Side-chain substitutions in a minibinder against Spx

The target was the regulatory protein Spx from Rhodobacterales.

Target sequence: MNHVYGIPNCTTVRKARKFMEAEGHEHAFTAFAKADDLPTLIRGWVERAGLETVLNARSATFQALDDVDKERAVADSAHAIALMSADPRLIKRPVLDTGAAVLTGFDEAAWRATL

Starting binder sequence: SKEEKKFLKFRKKVLKVAKKIEKKSEKEIKKFLEEVKKFLNLPIFKKEDPEQQKDQLDVLNKILKEGASKAEIKNFLISFIDAMSEFFEDLRNQ

Folding the sequences together gives this model.
Amino acid sequence: MNHVYGIPNCTTVRKARKFMEAEGHEHAFTAFAKADDLPTLIRGWVERAGLETVLNARSATFQALDDVDKERAVADSAHAIALMSADPRLIKRPVLDTGAAVLTGFDEAAWRATL
Amino acid sequence: SKEEKKFLKFRKKVLKVAKKIEKKSEKEIKKFLEEVKKFLNLPIFKKEDPEQQKDQLDVLNKILKEGASKAEIKNFLISFIDAMSEFFEDLRNQ
């Protein structure tokens, strides 16, 4: 079962969902803001794919954090998970969870190879 | 692309304004928001992702018409940077 998460208005999320439909891949979609237990989802993604894959450290949202928070977030995944739970813009999007793999960001070749 | 290079320069200005928003007058902020509006009206956005352009312009125009707190404007500016960064990264990867 393929599941896509993200922020619905984002360019890459809309493109990823159109790709899934055009290629015939059934999927569920959940907006980060509507997830029942986002902290648990994020923790699972970090454990399966690594913090660097999940944390959107290059975003303006991340760069607007205090230097201490930024430094701690890359060194301490529990802190990063808390930040991402409080502000989903800090999560790379979309997140594709196939059950077997977790991908972040839309890369057509990578998604096609995984799906 | 030429548009992406323009964005990278503009991004620095937007982030600077957002971080120092409390020090800016309402007049300075409104003038800067008009610059953001001009950037959003570049033809590449209507061509490549008119839905994103409309979403951003709708929020911005509401702020310009009705006003908003400095905190709300800061949040919009940061979200704008992230949305545009995502737009250009996606175009580069096509």
């Amino acid at each position: 079962m393929n599941h896509v998460y993200g922020i619905p208005n984002c360019t890459t999320v809309r493109k990823a969902r159109k790709f899934m439909e055009a290629e015939g891949h059934e999927h569920a979609f959940t907006a980060f803001a509507k997830a029942d237990d986002l902290p648990t989802l994020i923790r699972g993604w970090v454990e399966r794919a690594g913090l660097e894959t999940v944390l959107n450290a290059r975003s303006a949202t991340f760069q607007a954090l205090d230097d201490v928070d930024k430094e701690r977030a890359v060194a301490d995944s529990a802190h990063a998970i808390a930040l991402m739970s409080a502000d989903p813009r800090l999560i790379k999007r979309p997140v594709l969870d196939t059950g077997a793999a977790v991908l972040t960001g839309f890369d057509e070749a990578a998604w096609r190879a995984t799906l | 692309s030429k548009e992406e290079k323009k964005f990278l320069k503009f991004r620095k200005k937007v982030l600077k304004v957002a971080k120092k928003i409390e020090k800016k007058s309402e007049k300075e902020i409104k003038k800067f928001l008009e610059e953001v509006k001009k950037f959003l009206n570049l033809p590449i956005f209507k061509k490549e992702d008119p839905e994103q352009q409309k979403d951003q312009l709708d929020v911005l125009n509401k702020i310009l018409k009705e006003g908003a707190s400095k905190a709300e404007i800061k949040n919009f500016l940061i979200s704008f940077i992230d949305a545009m960064s995502e737009f250009f990264e996606d175009l580069r990867n096509q």

Every structure and binding outcome described here was predicted by computation, and none was measured.

Round 1. The binder substitution I81Y ranked worse than the starting design, which served as the first baseline. I81, in helix 5 of the binder, had rested against the target's A60. With tyrosine there, the model could not place the binder with confidence, so no new contacts could be assigned. Alanine offers only a small nonpolar surface, and a bulky aromatic ring may have been hard to fit against it.

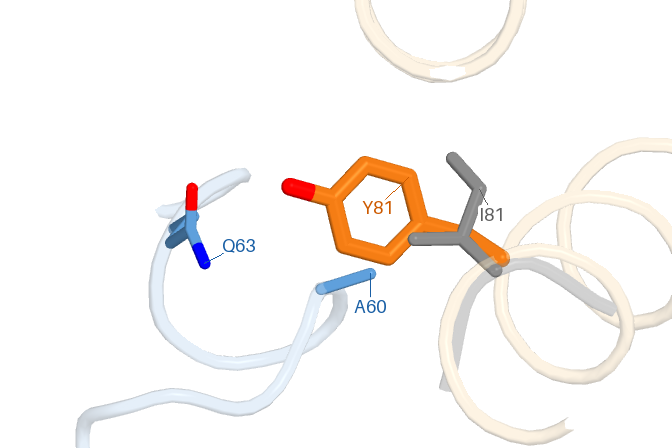
I81Y beside target A60 and Q63, with the old side chain in gray, the new one in orange and the target's residues in blue. Each close-up shows one of several predicted models, with close polar atoms joined by dashes; the text follows the consensus of the predictions, so the two can differ.

Round 2. E35K/Q52L left computed binding about where it was, and the pair was not kept. Binder position 35, in helix 2, had no consistent contact with the target as either glutamate or lysine. Q52, in helix 4, had hydrogen-bonded to target T11, which the leucine only grazed. That bond seemed dispensable, although the two substitutions could have offset each other.

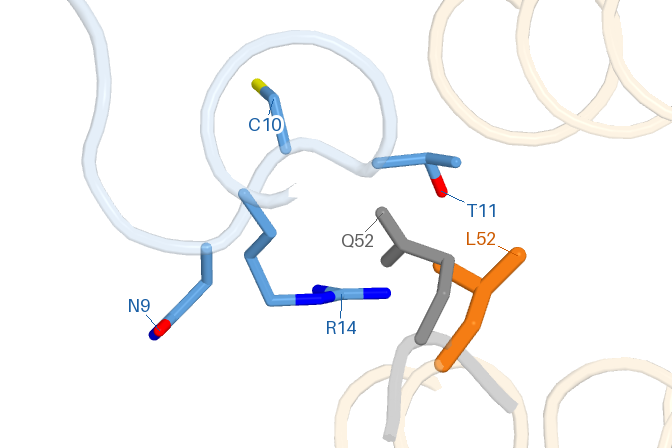
Q52L shown with target N9, C10, T11 and R14.

Round 3. With S79D, computed binding went down. The serine, in binder helix 5, had formed a hydrogen bond with target R89, and the variant gave no reliable complex. An aspartate near an arginine might be expected to form a salt bridge, but that requires suitable distance and orientation. The small, neutral hydroxyl probably fitted this spot better, and serine stayed.

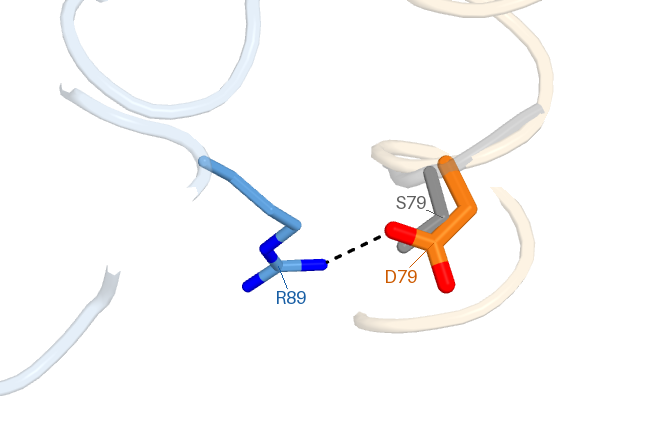
S79D next to the target's R89.

Round 4. N75E made the design less likely to bind, by the model. N75 lay one helical turn from S79 on the binder and hydrogen-bonded to the same target residue, R89. With glutamate, the binder's placement became uncertain, and the substitution was dropped. Together with round 3, this suggested that R89 was better served by compact, neutral polar partners than by added negative charge.

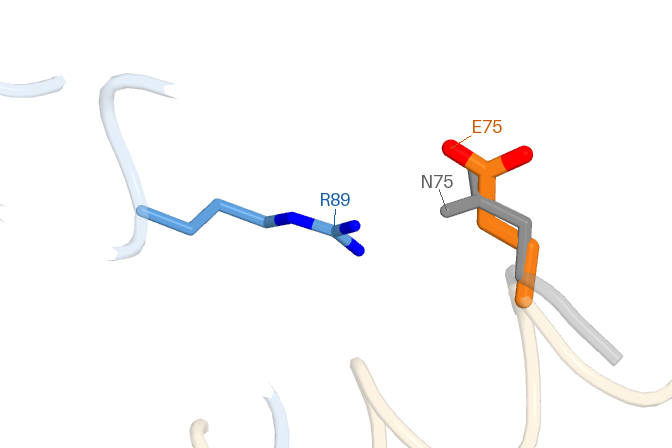
N75E and the target residue R89.

Round 5. The E51F variant was predicted to bind more weakly. E51, in binder helix 4, had lain against target R14 and formed a salt bridge with it. Phenylalanine can stack against arginine, but no dependable structure emerged to show such a contact. Loss of the charge pair was a plausible cause, and the starting design remained the baseline.

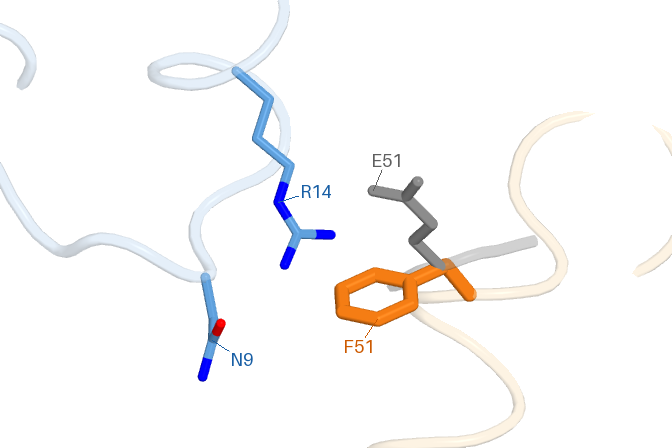
E51F with N9 and R14 of the target.

Round 6. I81L ranked better and became the new baseline. The binder's leucine sat against target A60, just as isoleucine had, so the contacts alone did not explain the gain. The two side chains are equal in size but branch at different carbons, and leucine generally favors a helix more. Set beside the tyrosine of round 1, the result suggested a preference for a medium-sized aliphatic group that sits easily in helix 5.

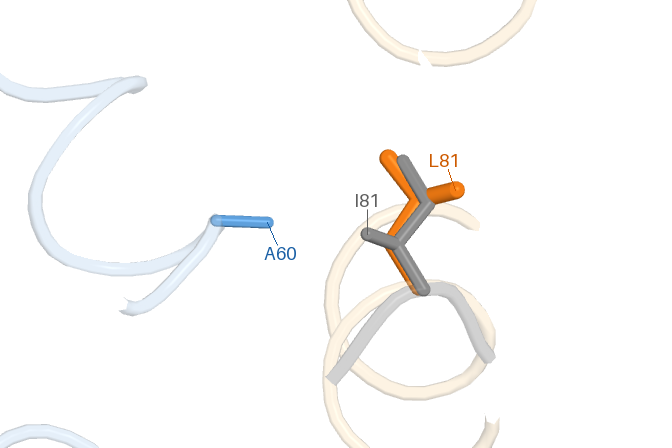
I81L beside the target's A60.

Round 7. D82L sent computed binding sharply down from the new baseline. D82, in binder helix 5, had hydrogen-bonded to the backbone of target A60 and T61 and to the T61 side chain, while also resting on A60. These target residues lie at the start of a helix, where exposed backbone NH groups commonly welcome a carboxylate. Leucine's side chain cannot accept hydrogen bonds, which may be why the model found no convincing way to dock the variant.

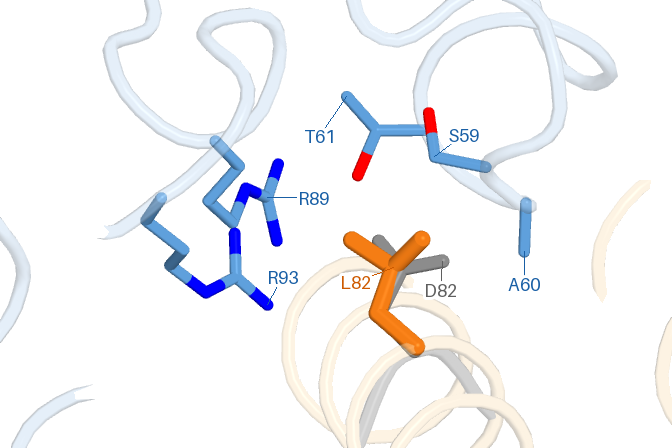
D82L, laid onto the earlier design's pose, with target S59, A60, T61, R89 and R93.

Round 8. The pair R11L/D82P ranked far worse and was discarded. Binder R11, in helix 1, had only brushed target R58, S59, A60 and Q63, whereas D82 had supplied the hydrogen bonds to A60 and T61. No trustworthy complex was obtained. Proline removes the carboxylate and tends to disrupt a helix, making it the likelier culprit, but the effect of R11L was not separated out.

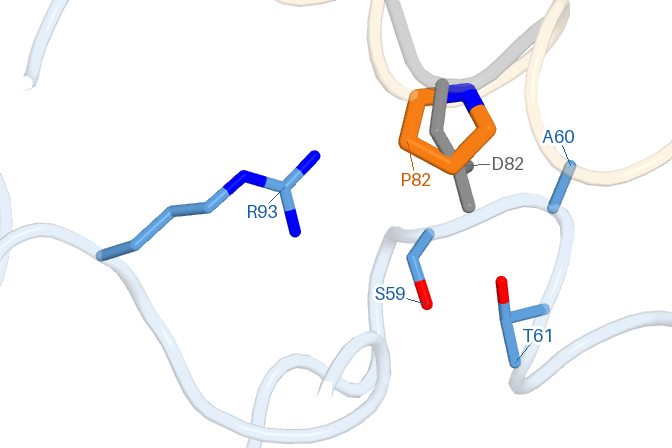
D82P, superimposed on the earlier design's pose, near target S59, A60, T61 and R93.

Round 9. With I78M, the design was far less likely to bind, by the model, and isoleucine was retained. In the baseline, I78 of binder helix 5 had nestled against target A60, T61 and A64. Methionine is also hydrophobic, yet the variant could not be positioned reliably. Shape probably mattered here, with a compact, branched side chain covering the patch better than a longer, flexible one.

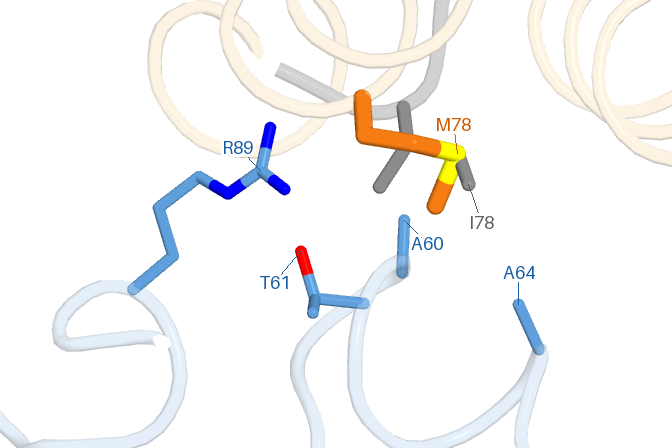
I78M among target A60, T61, A64 and R89.

Round 10. I78F/E86Y was predicted to bind far more weakly than the baseline. Besides replacing the isoleucine that met target A60, T61 and A64, it removed E86, farther along binder helix 5. That glutamate had touched and hydrogen-bonded to target T12 and formed a salt bridge with target R93. The variant had no well-defined binding position. Aromatic bulk, lost charge or both could have been responsible.

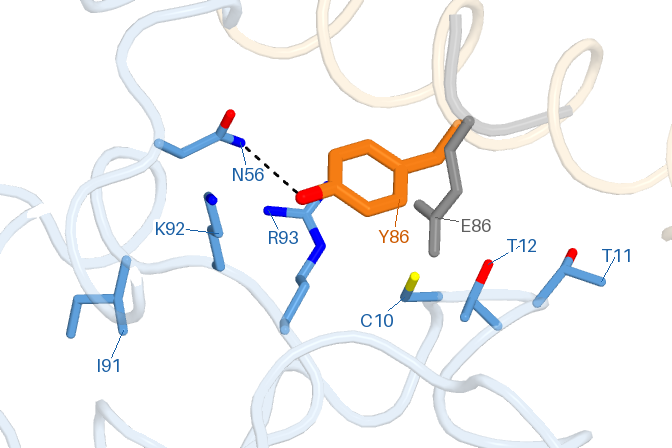
E86Y with nearby target residues, including C10, T12 and R93.

Round 11. Computed binding fell steeply with E86N, and the baseline stood. The binder again lost the glutamate that had engaged target T12 and R93, and the modelled complex was too uncertain to interpret. Asparagine can still form hydrogen bonds, but it is neutral and cannot make a salt bridge. This single substitution therefore pointed to the importance of a negative charge facing R93.

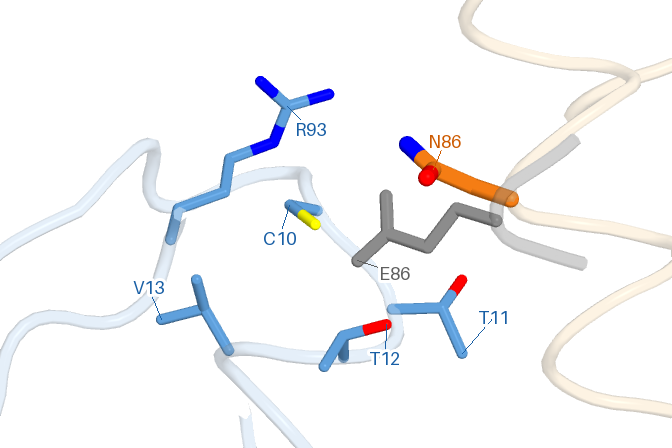
E86N alongside target C10, T11, T12, V13 and R93.

Round 12. D82A ranked far below the baseline. Alanine could not reproduce the binder aspartate's hydrogen bonds to target A60 and T61, and the model settled on no confident arrangement. Because alanine is small and favors helices, crowding or helix distortion was an unlikely explanation. The missing carboxylate was the simplest reading, and it fitted rounds 7 and 8 as well.

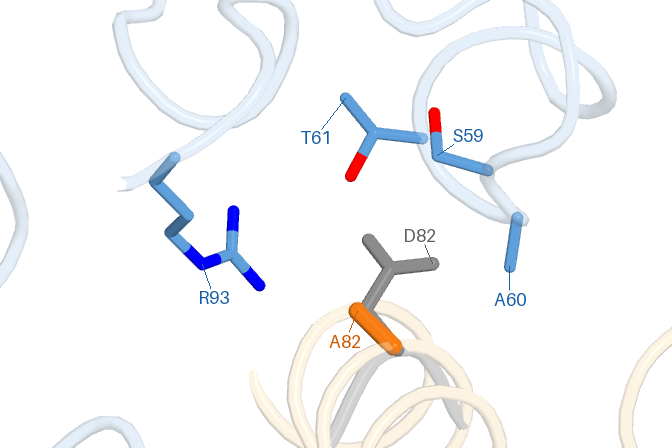
D82A, placed on the earlier design's pose, with target S59, A60, T61 and R93.

Round 13. L15A lowered computed binding and was not carried forward. Binder L15, in helix 1, had made only glancing contact with target A60, Q63 and A64, and alanine made no lasting contact. A close approach between the like charges of binder K19 and target K70 also disappeared, which by itself should have helped. The contacts thus explained little, though the leucine may have supported the binder's fold or the edge of the interface.

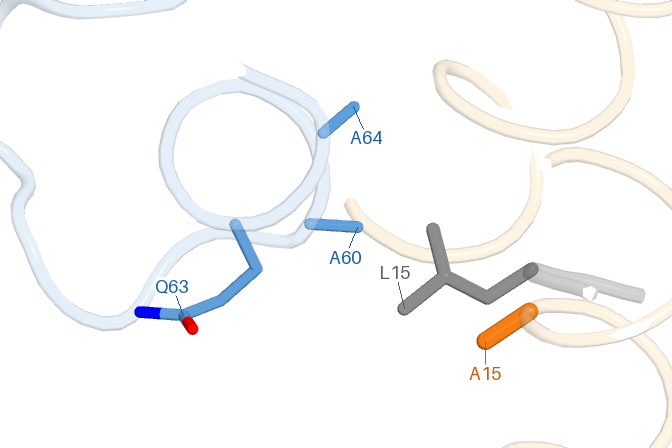
L15A opposite target A60, Q63 and A64.

Round 14. The D90V variant was predicted to bind more tightly, and this substitution joined I81L in the baseline. D90, near the end of binder helix 5, had lain against target T11 and K15 and formed a salt bridge with K15. Valine gave up the bridge but still touched both residues. An exposed salt bridge often contributes little, and valine may have better matched the threonine's methyl group and the hydrocarbon stretch of the lysine.

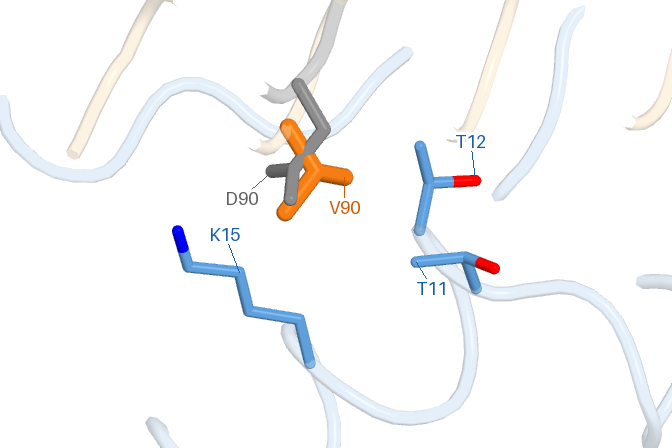
D90V with T11, T12 and K15 of the target.

Round 15. D82E ranked worse than the updated baseline, so aspartate stayed. The binder's glutamate preserved the hydrogen bonds to the backbone of target A60 and T61 and to the T61 side chain. It even added a hydrogen bond to target S59 and a salt bridge with R93. However, the aspartate's snug contact with S59 and A60 was lost, as was that between binder I78 and A60. The extra methylene probably loosened the fit by more than the new polar contacts could repay.

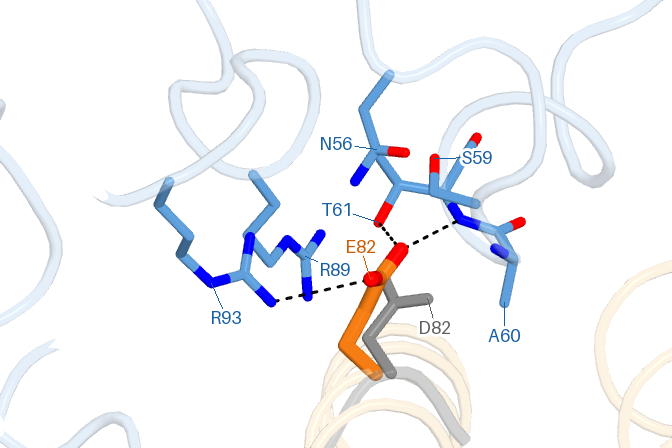
D82E amid target N56, S59, A60, T61, R89 and R93.

Round 16. D82N/V90D left the design much less likely to bind, by the model, and neither substitution was kept. Binder D82 had engaged target S59, A60 and T61, and V90 had met T11 and K15, but the variant yielded no credible complex. V90D undid the favorable change of round 14, while D82N removed a charge and replaced an acceptor oxygen with a donor group. Both may have contributed, in unknown shares.

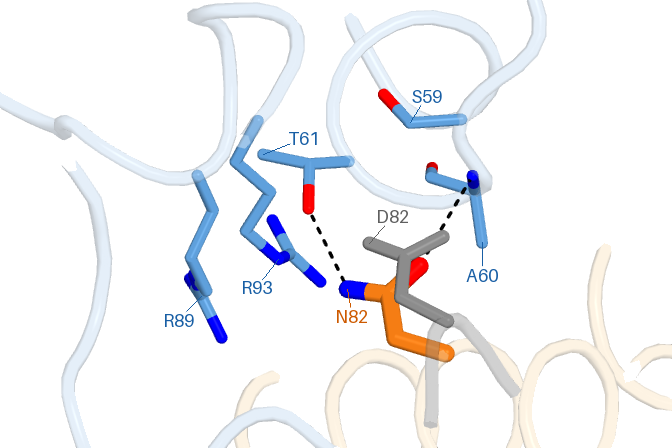
D82N shown with target S59, A60, T61, R89 and R93.

Round 17. With K74R/E86D, computed binding went up by a large margin, and both substitutions entered the baseline. K74, in binder helix 5, had lacked a stable target partner, whereas arginine hydrogen-bonded to the backbone of target A64. D86 maintained the glutamate's contacts with target C10 and T12 and its salt bridge with R93. Elsewhere, binder K19 no longer leaned on A64. The gain could have come from the new hydrogen bond, from holding the same charge on a shorter, less flexible side chain, or from both.

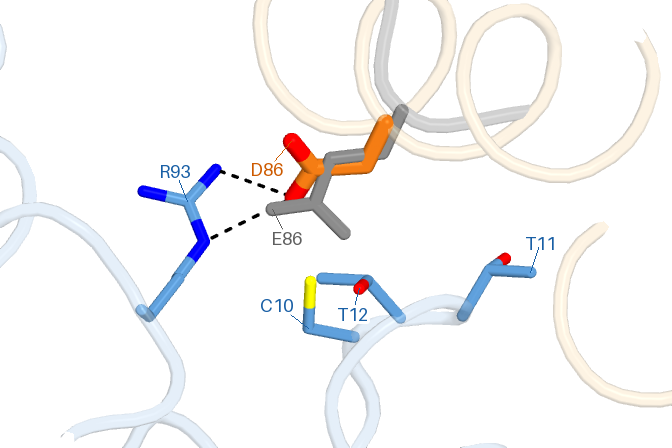
E86D beside target C10, T11, T12 and R93.

Round 18. D49Q was predicted to bind much more weakly and was set aside. D49, in a binder loop, had hydrogen-bonded to target T11 and formed a salt bridge with target R14. Glutamine merely rested against T11, and binder Q52 also lost its hydrogen bond to the backbone of target N9. As in round 5, removing an acidic partner of R14 appeared costly, here perhaps compounded by a shift in the neighboring residues.

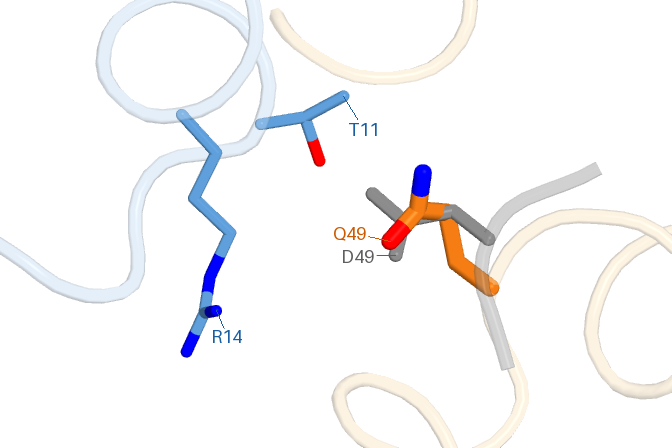
D49Q with the target's T11 and R14.

The best design overall was the baseline established in round 17, which carried K74R/I81L/E86D/D90V. It ranked far better than the start, and its interface was predicted with confidence.

Final binder sequence: SKEEKKFLKFRKKVLKVAKKIEKKSEKEIKKFLEEVKKFLNLPIFKKEDPEQQKDQLDVLNKILKEGASKAEIRNFLISFLDAMSDFFEVLRNQ

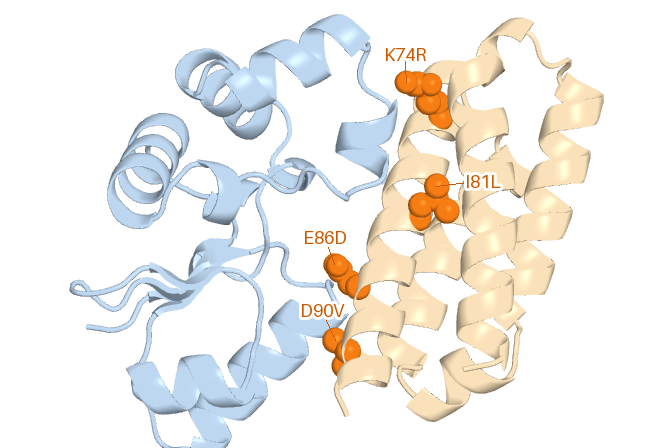
The whole final complex, with the target in pale blue, the binder in pale orange and the side chains of K74R/I81L/E86D/D90V as orange spheres.

The predictions favored a binder that met Spx mainly through helix 5, with acidic side chains at particular sites. Binder position 82 did best as aspartate, hydrogen-bonded to the backbone of target A60 and T61, and even glutamate ranked lower. Position 86 called for a negative charge toward target R93. Aspartate there ranked best in combination with R74, which reached the backbone of target A64, although the two were never tested apart. Outside helix 5, the model preferred to keep the acidic D49 and E51 facing target R14.

The favored nonpolar contacts came from aliphatic side chains of modest size: isoleucine at binder position 78 against target A60, T61 and A64, leucine at 81 against A60, and valine at 90 against T11, T12 and K15. Leucine was also preferred to alanine at binder position 15. Toward target R89, the neutral N75 and S79 outranked their acidic replacements, so a nearby arginine was not reason enough to add a negative charge. The predictions argued against an aromatic ring at binder position 51 or 81 and, most strongly, against replacing I78 or removing the carboxylate at 49, 82 or 86.